User: The target is a type II toxin-antitoxin system HicA family toxin from a Planctomycetota bacterium.

Target sequence: MSKGRGIPSLKLRSILKVLTAAGFIPLRTRGSHTFFHHPDCRRLTVSLHPSAEAGPPIVKKIIRDAGLTEAQFLELL

Starting nanobody, numbered sequentially along the chain: QVQLQESGGGLVQAGGSLRLSCAASGTLYGVLADGWYRQAPGKEREFVAAITSNGKPYYADSVKGRFTISRDNAKNTVYLQMNSLKPEDTAVYYCAVLDIDGKSDDFTLYWGQGTQVTVSS

This is the structural model for those sequences.
Amino acid sequence: MSKGRGIPSLKLRSILKVLTAAGFIPLRTRGSHTFFHHPDCRRLTVSLHPSAEAGPPIVKKIIRDAGLTEAQFLELL
Amino acid sequence: QVQLQESGGGLVQAGGSLRLSCAASGTLYGVLADGWYRQAPGKEREFVAAITSNGKPYYADSVKGRFTISRDNAKNTVYLQMNSLKPEDTAVYYCAVLDIDGKSDDFTLYWGQGTQVTVSS
Repeated sequence: MSKGRGIPSLKLRSILKVLTAAGFIPLRTRGSHTFFHHPDCRRLTVSLHPSAEAGPPIVKKIIRDAGLTEAQFLELL
Repeated sequence: QVQLQESGGGLVQAGGSLRLSCAASGTLYGVLADGWYRQAPGKEREFVAAITSNGKPYYADSVKGRFTISRDNAKNTVYLQMNSLKPEDTAVYYCAVLDIDGKSDDFTLYWGQGTQVTVSS
């Protein structure tokens, strides 16, 4: 287990866990695309590759699109 | 195969209360969130409430302060307590469950068949 707190590569389940904890609720999936909504009317589409993990650049984009800071994201892991 | 069964709907006078239940049958691997949606005649399905796996609830603005979502993990059941009901709350209420298979990292969004709630003035 890494000691660092930088943005790691993450599996889909970890990403979904954080997004749902932040209030993003998935509506449907089409291929690798998952469509989320938030009760405050934000919408988010996450394109997760069928590979085992999303790398840090992809994770950072998801964090930004969700309107989270990297610290907020890491706290919800 | 998972099936969701809603119950607790019915006819109620304005100002009254109802409690909806949603029980899941079958095997769920890892529930990340449960939710309630509703659809009135001639309108699109809209979000009502959700509760995430960490127990945090979320509500649509139109129901805040009147509706409470909760989950009984032992019974694998989610509830929606609806107080101070208004005619505008009349709709078919649908339960939804987000389940994720830890082995494949795929997820499934399950939907119930719906239960009618009718609020008369």

Reply: All structures and binding outcomes here are computed predictions, not measurements.

User: The first round is G30E, in CDR1, where the binder's Gly30 makes no steady contact with the target. What is the predicted binding outcome?

Reply: An improvement. Glu30 forms salt bridges with the target's Arg13 and Lys17, and the binder's Asp106 gains a contact with target Pro50. Those two basic residues lie a helical turn apart, so one carboxylate can reach both, which probably explains the gain. This variant becomes the reference.

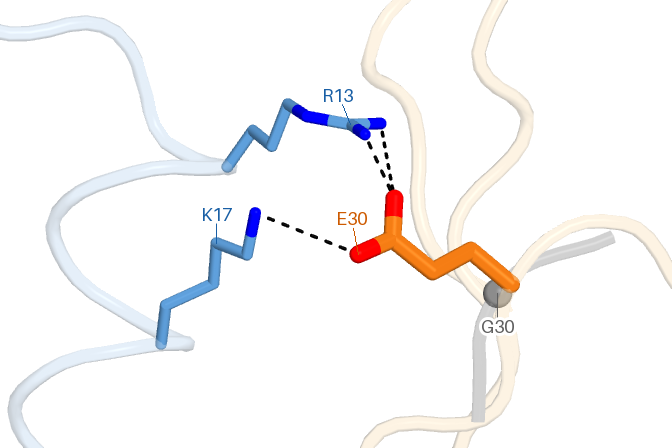
G30E beside target Arg13 and Lys17, with the old side chain gray, the new one orange and target residues blue. Dashes in these pictures mark polar contacts in a single prediction; some don't hold up in repeat predictions, and the text doesn't count them.

User: Next is I100F+S104T+D105E, in CDR3. Ile100 rests against target Arg13 and Leu16, Ser104 grazes target Ser51, and Asp105 pairs with target Lys11 and Arg13. Is this predicted to bind more strongly than the reference?

Reply: No, more weakly. Phe100 keeps only Arg13, Thr104 has no steady partner, and Glu105 bridges only to Lys11. Losing a hydrophobic contact and a charge pair may account for the drop. The reference stays.

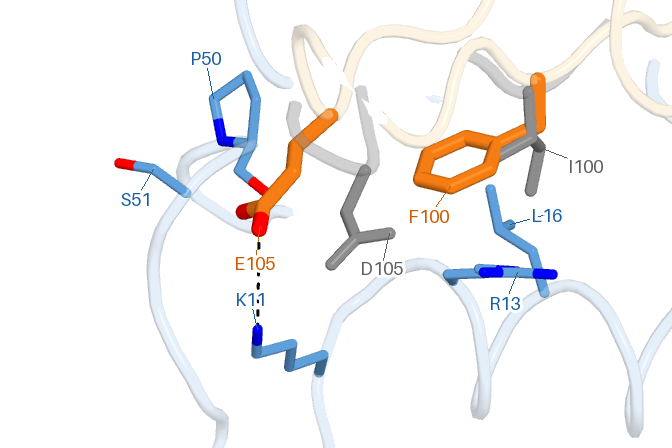
I100F and D105E with target Lys11, Arg13 and Leu16.

User: In T52D+F107H+L109I, CDR2's Thr52 starts against target Thr20. In CDR3, Phe107 covers target Leu12, Leu16, Thr29 and Thr34, and Leu109 meets target Pro26 and Arg28. Does modelled recognition improve?

Reply: No, it worsens sharply, and the reference is kept. The variant has no reliable placement on the target, so its contacts are unknown. Putting charged or polar groups against largely nonpolar surfaces could be costly, but no single substitution can be blamed.

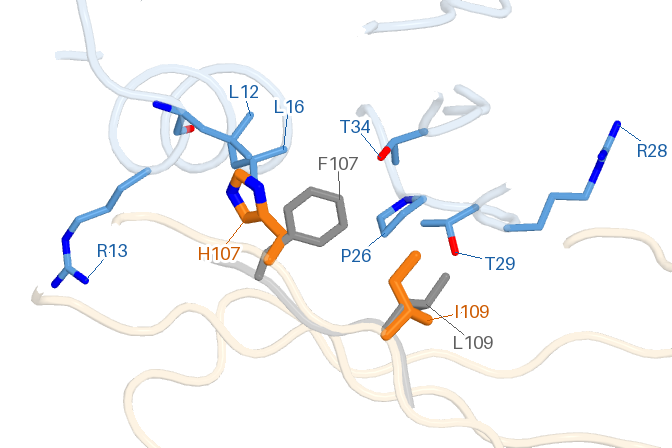
F107H and L109I laid onto the reference pose, near target Leu12, Leu16, Pro26 and Arg28.

User: Take I100F+D105E alone, again replacing the isoleucine on target Arg13 and Leu16 and the aspartate paired with Lys11 and Arg13. Should it be considered a predicted gain-of-binding variant?

Reply: No, it loses binding and is set aside. Phe100 trades Leu16 for Leu12, Glu105 bridges only to Lys11, and the binder's Glu30 loses its bridge to Lys17. The pair is unfavorable here even without S104T, perhaps because it disturbs the charge pairing along the helix.

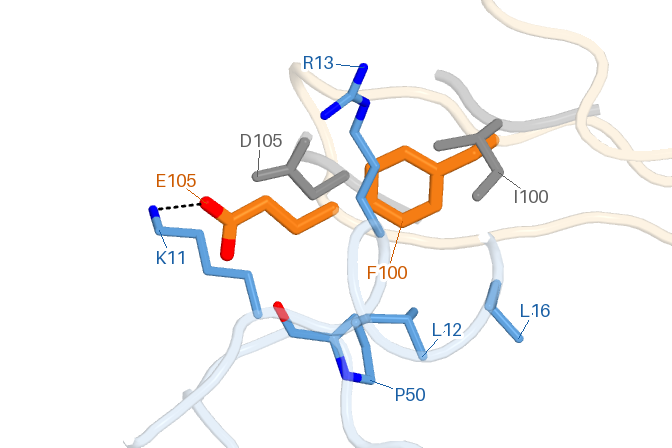
I100F and D105E with target Lys11, Leu12, Arg13 and Leu16.

User: Now Y29H+A33V+L98F. In CDR1, Tyr29 has no steady contact and Ala33 just brushes target Ile25, while CDR3's Leu98 touches target Pro26. Is predicted binding up, down or flat?

Reply: Up, making this the reference. Val33 reaches the target's Thr20, Ile25 and Pro26, Phe98 spans Leu16, Thr20 and Pro26, and His29 stays unengaged. The two larger hydrophobic side chains seem to fill space between the target's helix and strand, outweighing the contacts that the binder's Asp105 and Asp106 give up.

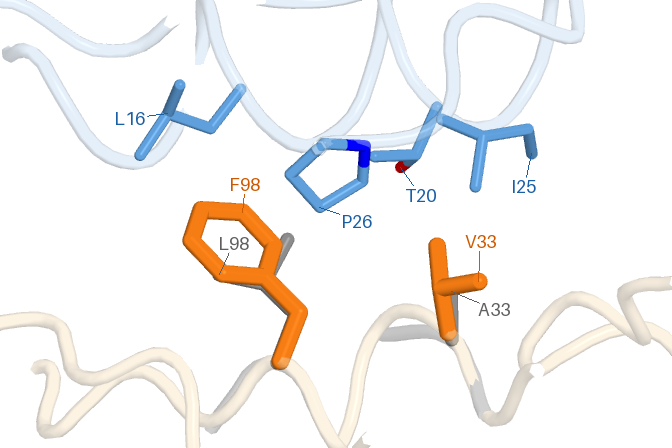
A33V and L98F against target Leu16, Thr20, Ile25 and Pro26.

User: With D105E+F107P, Asp105 now only skims target Leu12, Arg13, Pro50 and Ser51, and Phe107 lies on Leu12 and Leu16. Is the grip expected to weaken or strengthen?

Reply: It strengthens, and both substitutions carry forward. Glu105 leans on Arg13, Pro107 keeps both leucine contacts, and the binder's Ile100 regains Leu16. Proline may stiffen CDR3 while still offering a nonpolar face, though its share cannot be separated from the glutamate's.

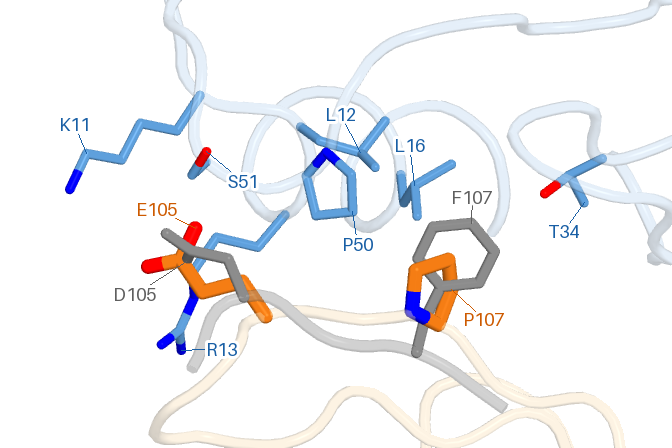
D105E and F107P near target Leu12, Arg13 and Leu16.

User: For F98L+E105D+D106S, Phe98 currently touches target Leu16, Thr20, Pro26, Thr34 and Phe36, Glu105 touches Arg13, and Asp106 is at the edge of target Pro50. What outcome is predicted?

Reply: A reduction, so the reference holds. Leu98 retains only Pro26, and the binder's Leu109 loses target Leu27. Asp105 gains a salt bridge to Arg13 and Ser106 meets Pro50, yet that is not enough. The likeliest cause is that leucine cannot cover the broad patch the aromatic ring occupies.

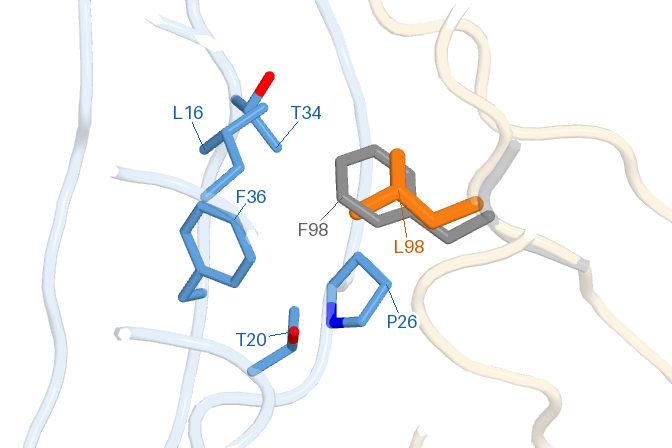
F98L with target Leu16, Thr20, Pro26, Thr34 and Phe36.

User: Then comes L32W+N54R. CDR1's Leu32 sits on target Leu16, Lys17 and Thr20, and CDR2's Asn54 lightly touches target Ala21. Is this a stronger binder in the model?

Reply: No, far weaker, and it is dropped. Trp32 adds Arg13 to the leucine's contacts and Arg54 settles on Ala21, but the binder's Phe98 loses Leu16 and Thr34, and Ile100 loses Leu16. The bulky indole may push CDR3 off the helix, and extra positive charge may suit this basic target poorly.

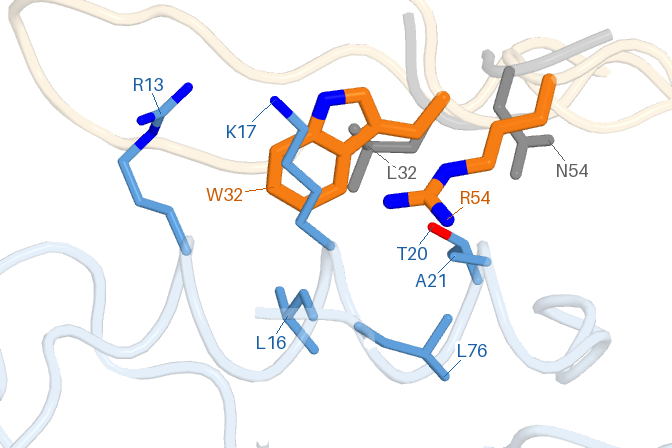
L32W and N54R beside target Arg13, Leu16, Lys17, Thr20 and Ala21.

User: E30S+T52R replaces the glutamate bridging target Arg13 and Lys17, and a threonine now only grazing target Thr20 and Ile25. Does predicted recognition improve?

Reply: No, it falls steeply, and the reference remains. Ser30 offers just a hydrogen bond to Arg13. Arg52 bonds to the backbone of Thr20 and Ala21, but the binder's Tyr37 loses target Leu27 and Tyr58 loses its bond to target Gly23. Giving up the salt bridges probably hurts, and arginine may be too large here.

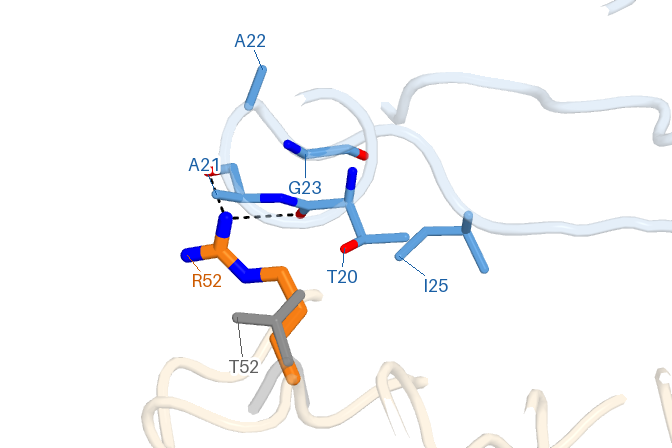
T52R near target Thr20, Ala21, Gly23 and Ile25.

User: Consider T52V+S53Q+S104T. Thr52 grazes target Thr20 and Ile25, its CDR2 neighbor Ser53 has no steady partner, and Ser104 brushes target Pro50. Does this count as a predicted gain?

Reply: Yes, it gains binding and becomes the reference, although the binder's Tyr37 loses target Leu27. Val52 sits firmly against Thr20, while Gln53 only skims Lys17 and Thr104 only skims Pro50. Valine has threonine's shape with a methyl in place of the hydroxyl, so better nonpolar contact is a plausible contributor.

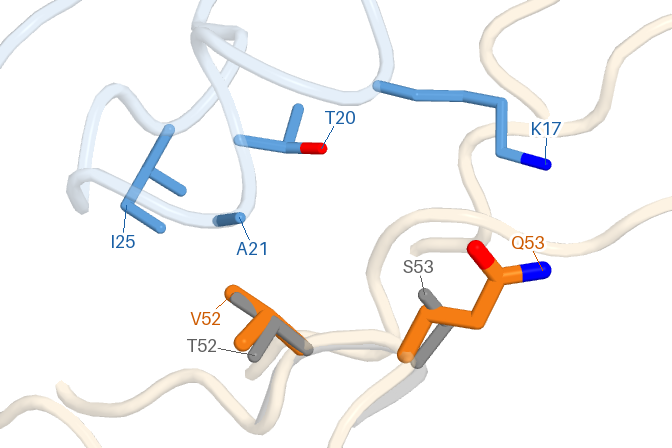
T52V and S53Q with target Lys17, Thr20, Ala21 and Ile25.

User: In I100F+K103E, Ile100 touches target Arg13, and CDR3's Lys103 makes no steady contact. Up, down or flat in the prediction?

Reply: Flat, leaving the reference unchanged. Phe100 reaches Leu12, Arg13 and Leu16, and Glu103 finds no partner. The binder's Gln53 gains a hydrogen bond to Lys17, but Glu30 lies less closely against that lysine and Leu32 loses Thr20. The gains and losses appear to cancel.

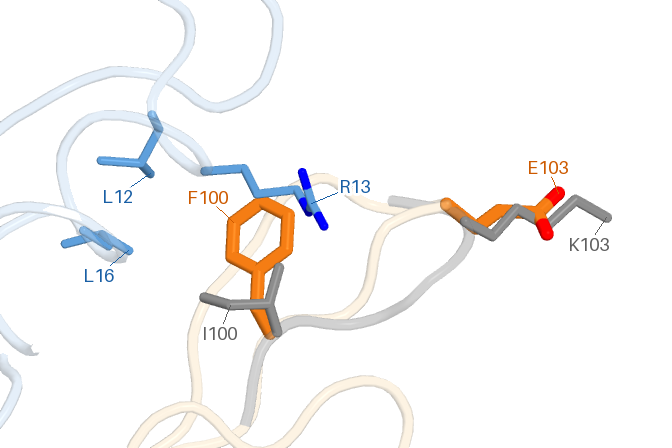
I100F and K103E, with target Leu12, Arg13 and Leu16.

User: D34M+D106S changes CDR1's Asp34, which has no steady contact, and Asp106, which lightly touches target Pro50. Does the modelled grip weaken or strengthen?

Reply: Neither, it is essentially unchanged, and the reference stands. Neither new residue holds the target steadily, which may be why. The binder's Glu105 gains contact with Lys11 and backbone hydrogen bonds to Leu12 and Arg13, while Leu32 loses Thr20, with no net benefit.

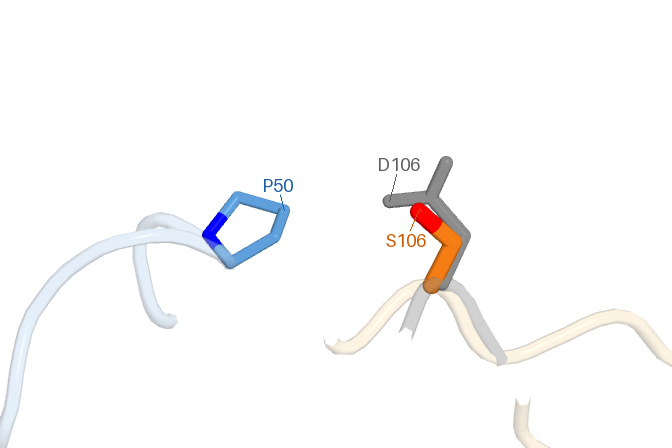
D106S near target Pro50.

User: Next is L32Y+V33N+P107I. Leu32 contacts target Leu16, Lys17 and Thr20, Val33 contacts Thr20, Ile25 and Pro26, and Pro107 contacts Leu12 and Leu16. What is the computed binding outcome?

Reply: A large reduction, so none carries forward. Tyr32 bonds to the Arg13 backbone but leaves Thr20, Asn33 keeps only Pro26, and Ile107 matches proline's contacts. The binder's Glu30 loses Lys17, and Ile100 loses Arg13. An aromatic at 32 may again crowd the helix, while asparagine is likely a poor fit for valine's nonpolar site.

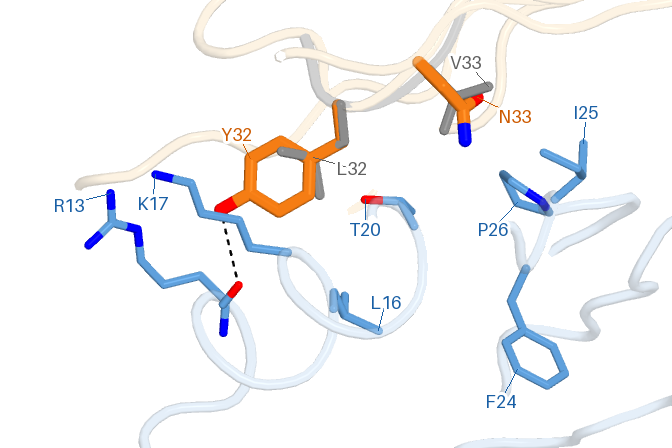
L32Y and V33N against target Arg13, Leu16, Lys17, Thr20, Ile25 and Pro26.

User: For I100L+L109W, Ile100 rests on target Arg13, and Leu109 on target Pro26 and Arg28. Is the variant predicted to be stronger than the reference?

Reply: No, much weaker, and the reference is retained. Leu100 keeps Arg13 and Trp109 adds Leu27, but the binder's Phe98 comes away from Thr20, Thr34 and Phe36. Tryptophan may prop the binder off the strand, spoiling a more valuable contact than the one it adds.

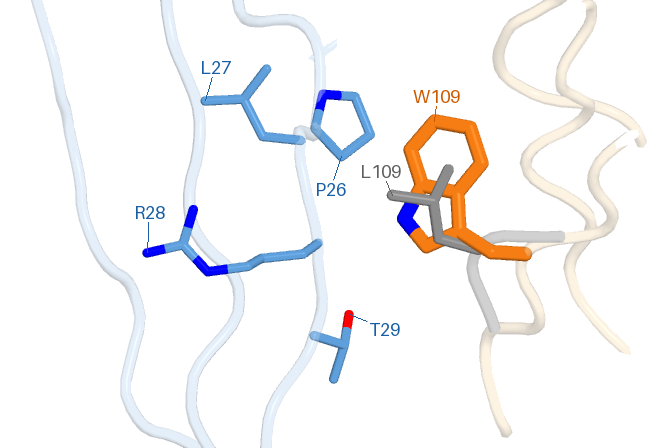
L109W beside target Pro26, Leu27, Arg28 and Thr29.

User: With A50P+E105D, CDR2's Ala50 touches target Ile25, and Glu105 now only skims target Lys11, Arg13 and Pro50. Is recognition expected to improve?

Reply: Yes, it improves, and this becomes the reference. The binder's new Pro50 stays on Ile25, and Asp105 forms a salt bridge with Arg13. In the framework, Tyr37 gains target Ile25 and Leu27, and Phe47 gains His38, though the binder's Leu32, Val33 and Tyr58 each lose a contact. The salt bridge and closer framework fit may both help.

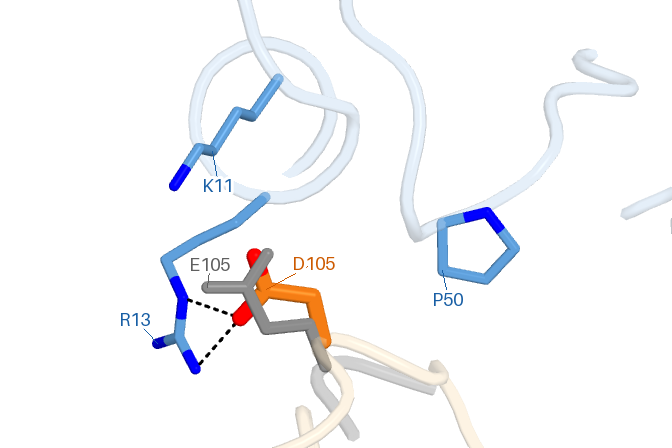
E105D with target Lys11, Arg13 and Pro50.

User: T104R changes a threonine that just brushes target Pro50. Should it be considered a gain of binding in the model?

Reply: No, binding is neutral, so Thr104 stays. Arg104 only grazes target Pro50 and Ser51. The binder's Asp101 and Asp105 lose their polar links to Arg13, while Asp105 picks up Leu12 and Gln53 bonds to Lys17. Position 104 seems too peripheral to matter much.

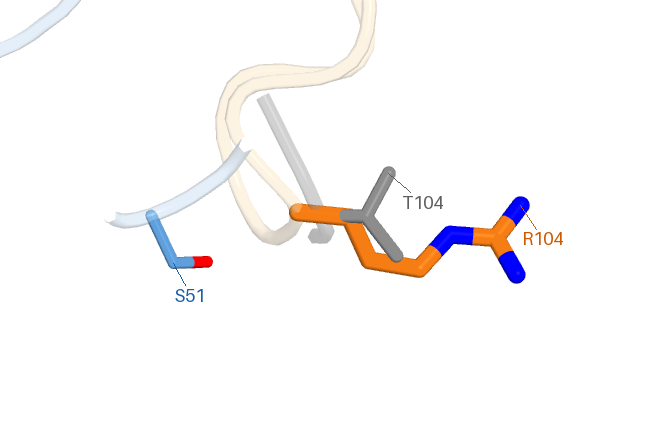
T104R near target Ser51.

User: E30Y+F98D replaces the glutamate paired with target Arg13 and Lys17, and the ring on target Leu16, Thr20, Pro26, Thr34 and Phe36. Is predicted binding up, down or flat?

Reply: Far down, and the reference is kept. No dependable bound arrangement emerges, so there are no new contacts to read. Tyrosine cannot form the salt bridges, and aspartate would put a charge into a hydrophobic patch. Either could be responsible.

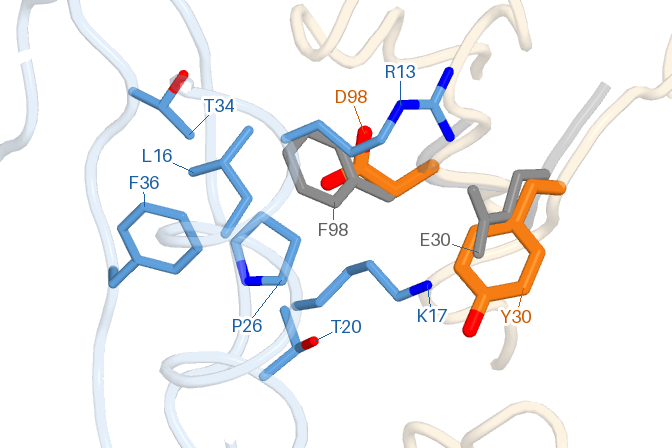
E30Y and F98D laid onto the reference pose, with target Arg13, Leu16, Lys17, Pro26 and Phe36.

User: Which design is best overall, and what does this target want from a binder?

Reply: The best is the reference set by A50P+E105D, predicted to bind far better than the start and with a confidently modelled interface. It carries Y29H+G30E+A33V+A50P+T52V+S53Q+L98F+S104T+F107P, with position 105 back to aspartate.

Final sequence: QVQLQESGGGLVQAGGSLRLSCAASGTLHEVLVDGWYRQAPGKEREFVAPIVQNGKPYYADSVKGRFTISRDNAKNTVYLQMNSLKPEDTAVYYCAVFDIDGKTDDPTLYWGQGTQVTVSS

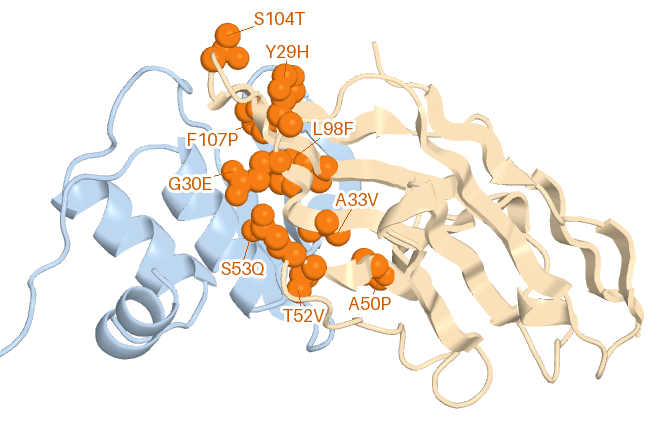
The final complex, with the target pale blue, the binder pale orange and side chains that differ from the start as orange spheres.

The predictions favor a hydrophobic center bordered by acidic residues. The binder's Phe98 covers target Leu16, Thr20, Pro26, Thr34 and Phe36, flanked by modest nonpolar side chains at Leu32, Val33, Val52, Ile100, Pro107 and Leu109. Its Tyr37, Phe47, Pro50 and Tyr58 surround target Ile25 and the nearby strand surface.

Glu30, the only substitution to give a predicted gain on its own, pairs with target Arg13 and Lys17. Asp105 also engages Arg13, although whether aspartate or glutamate does better there depends on the accompanying changes. Binder positions 34, 103, 104 and 106 appear more tolerant.

The predictions disfavor removing the acid at 30, shrinking or charging 98, large aromatics at 32 or 109, a polar residue at 33 and charge at 52, though each was seen only alongside other substitutions. They favor filling gaps without displacing Phe98 or breaking Glu30's salt bridges.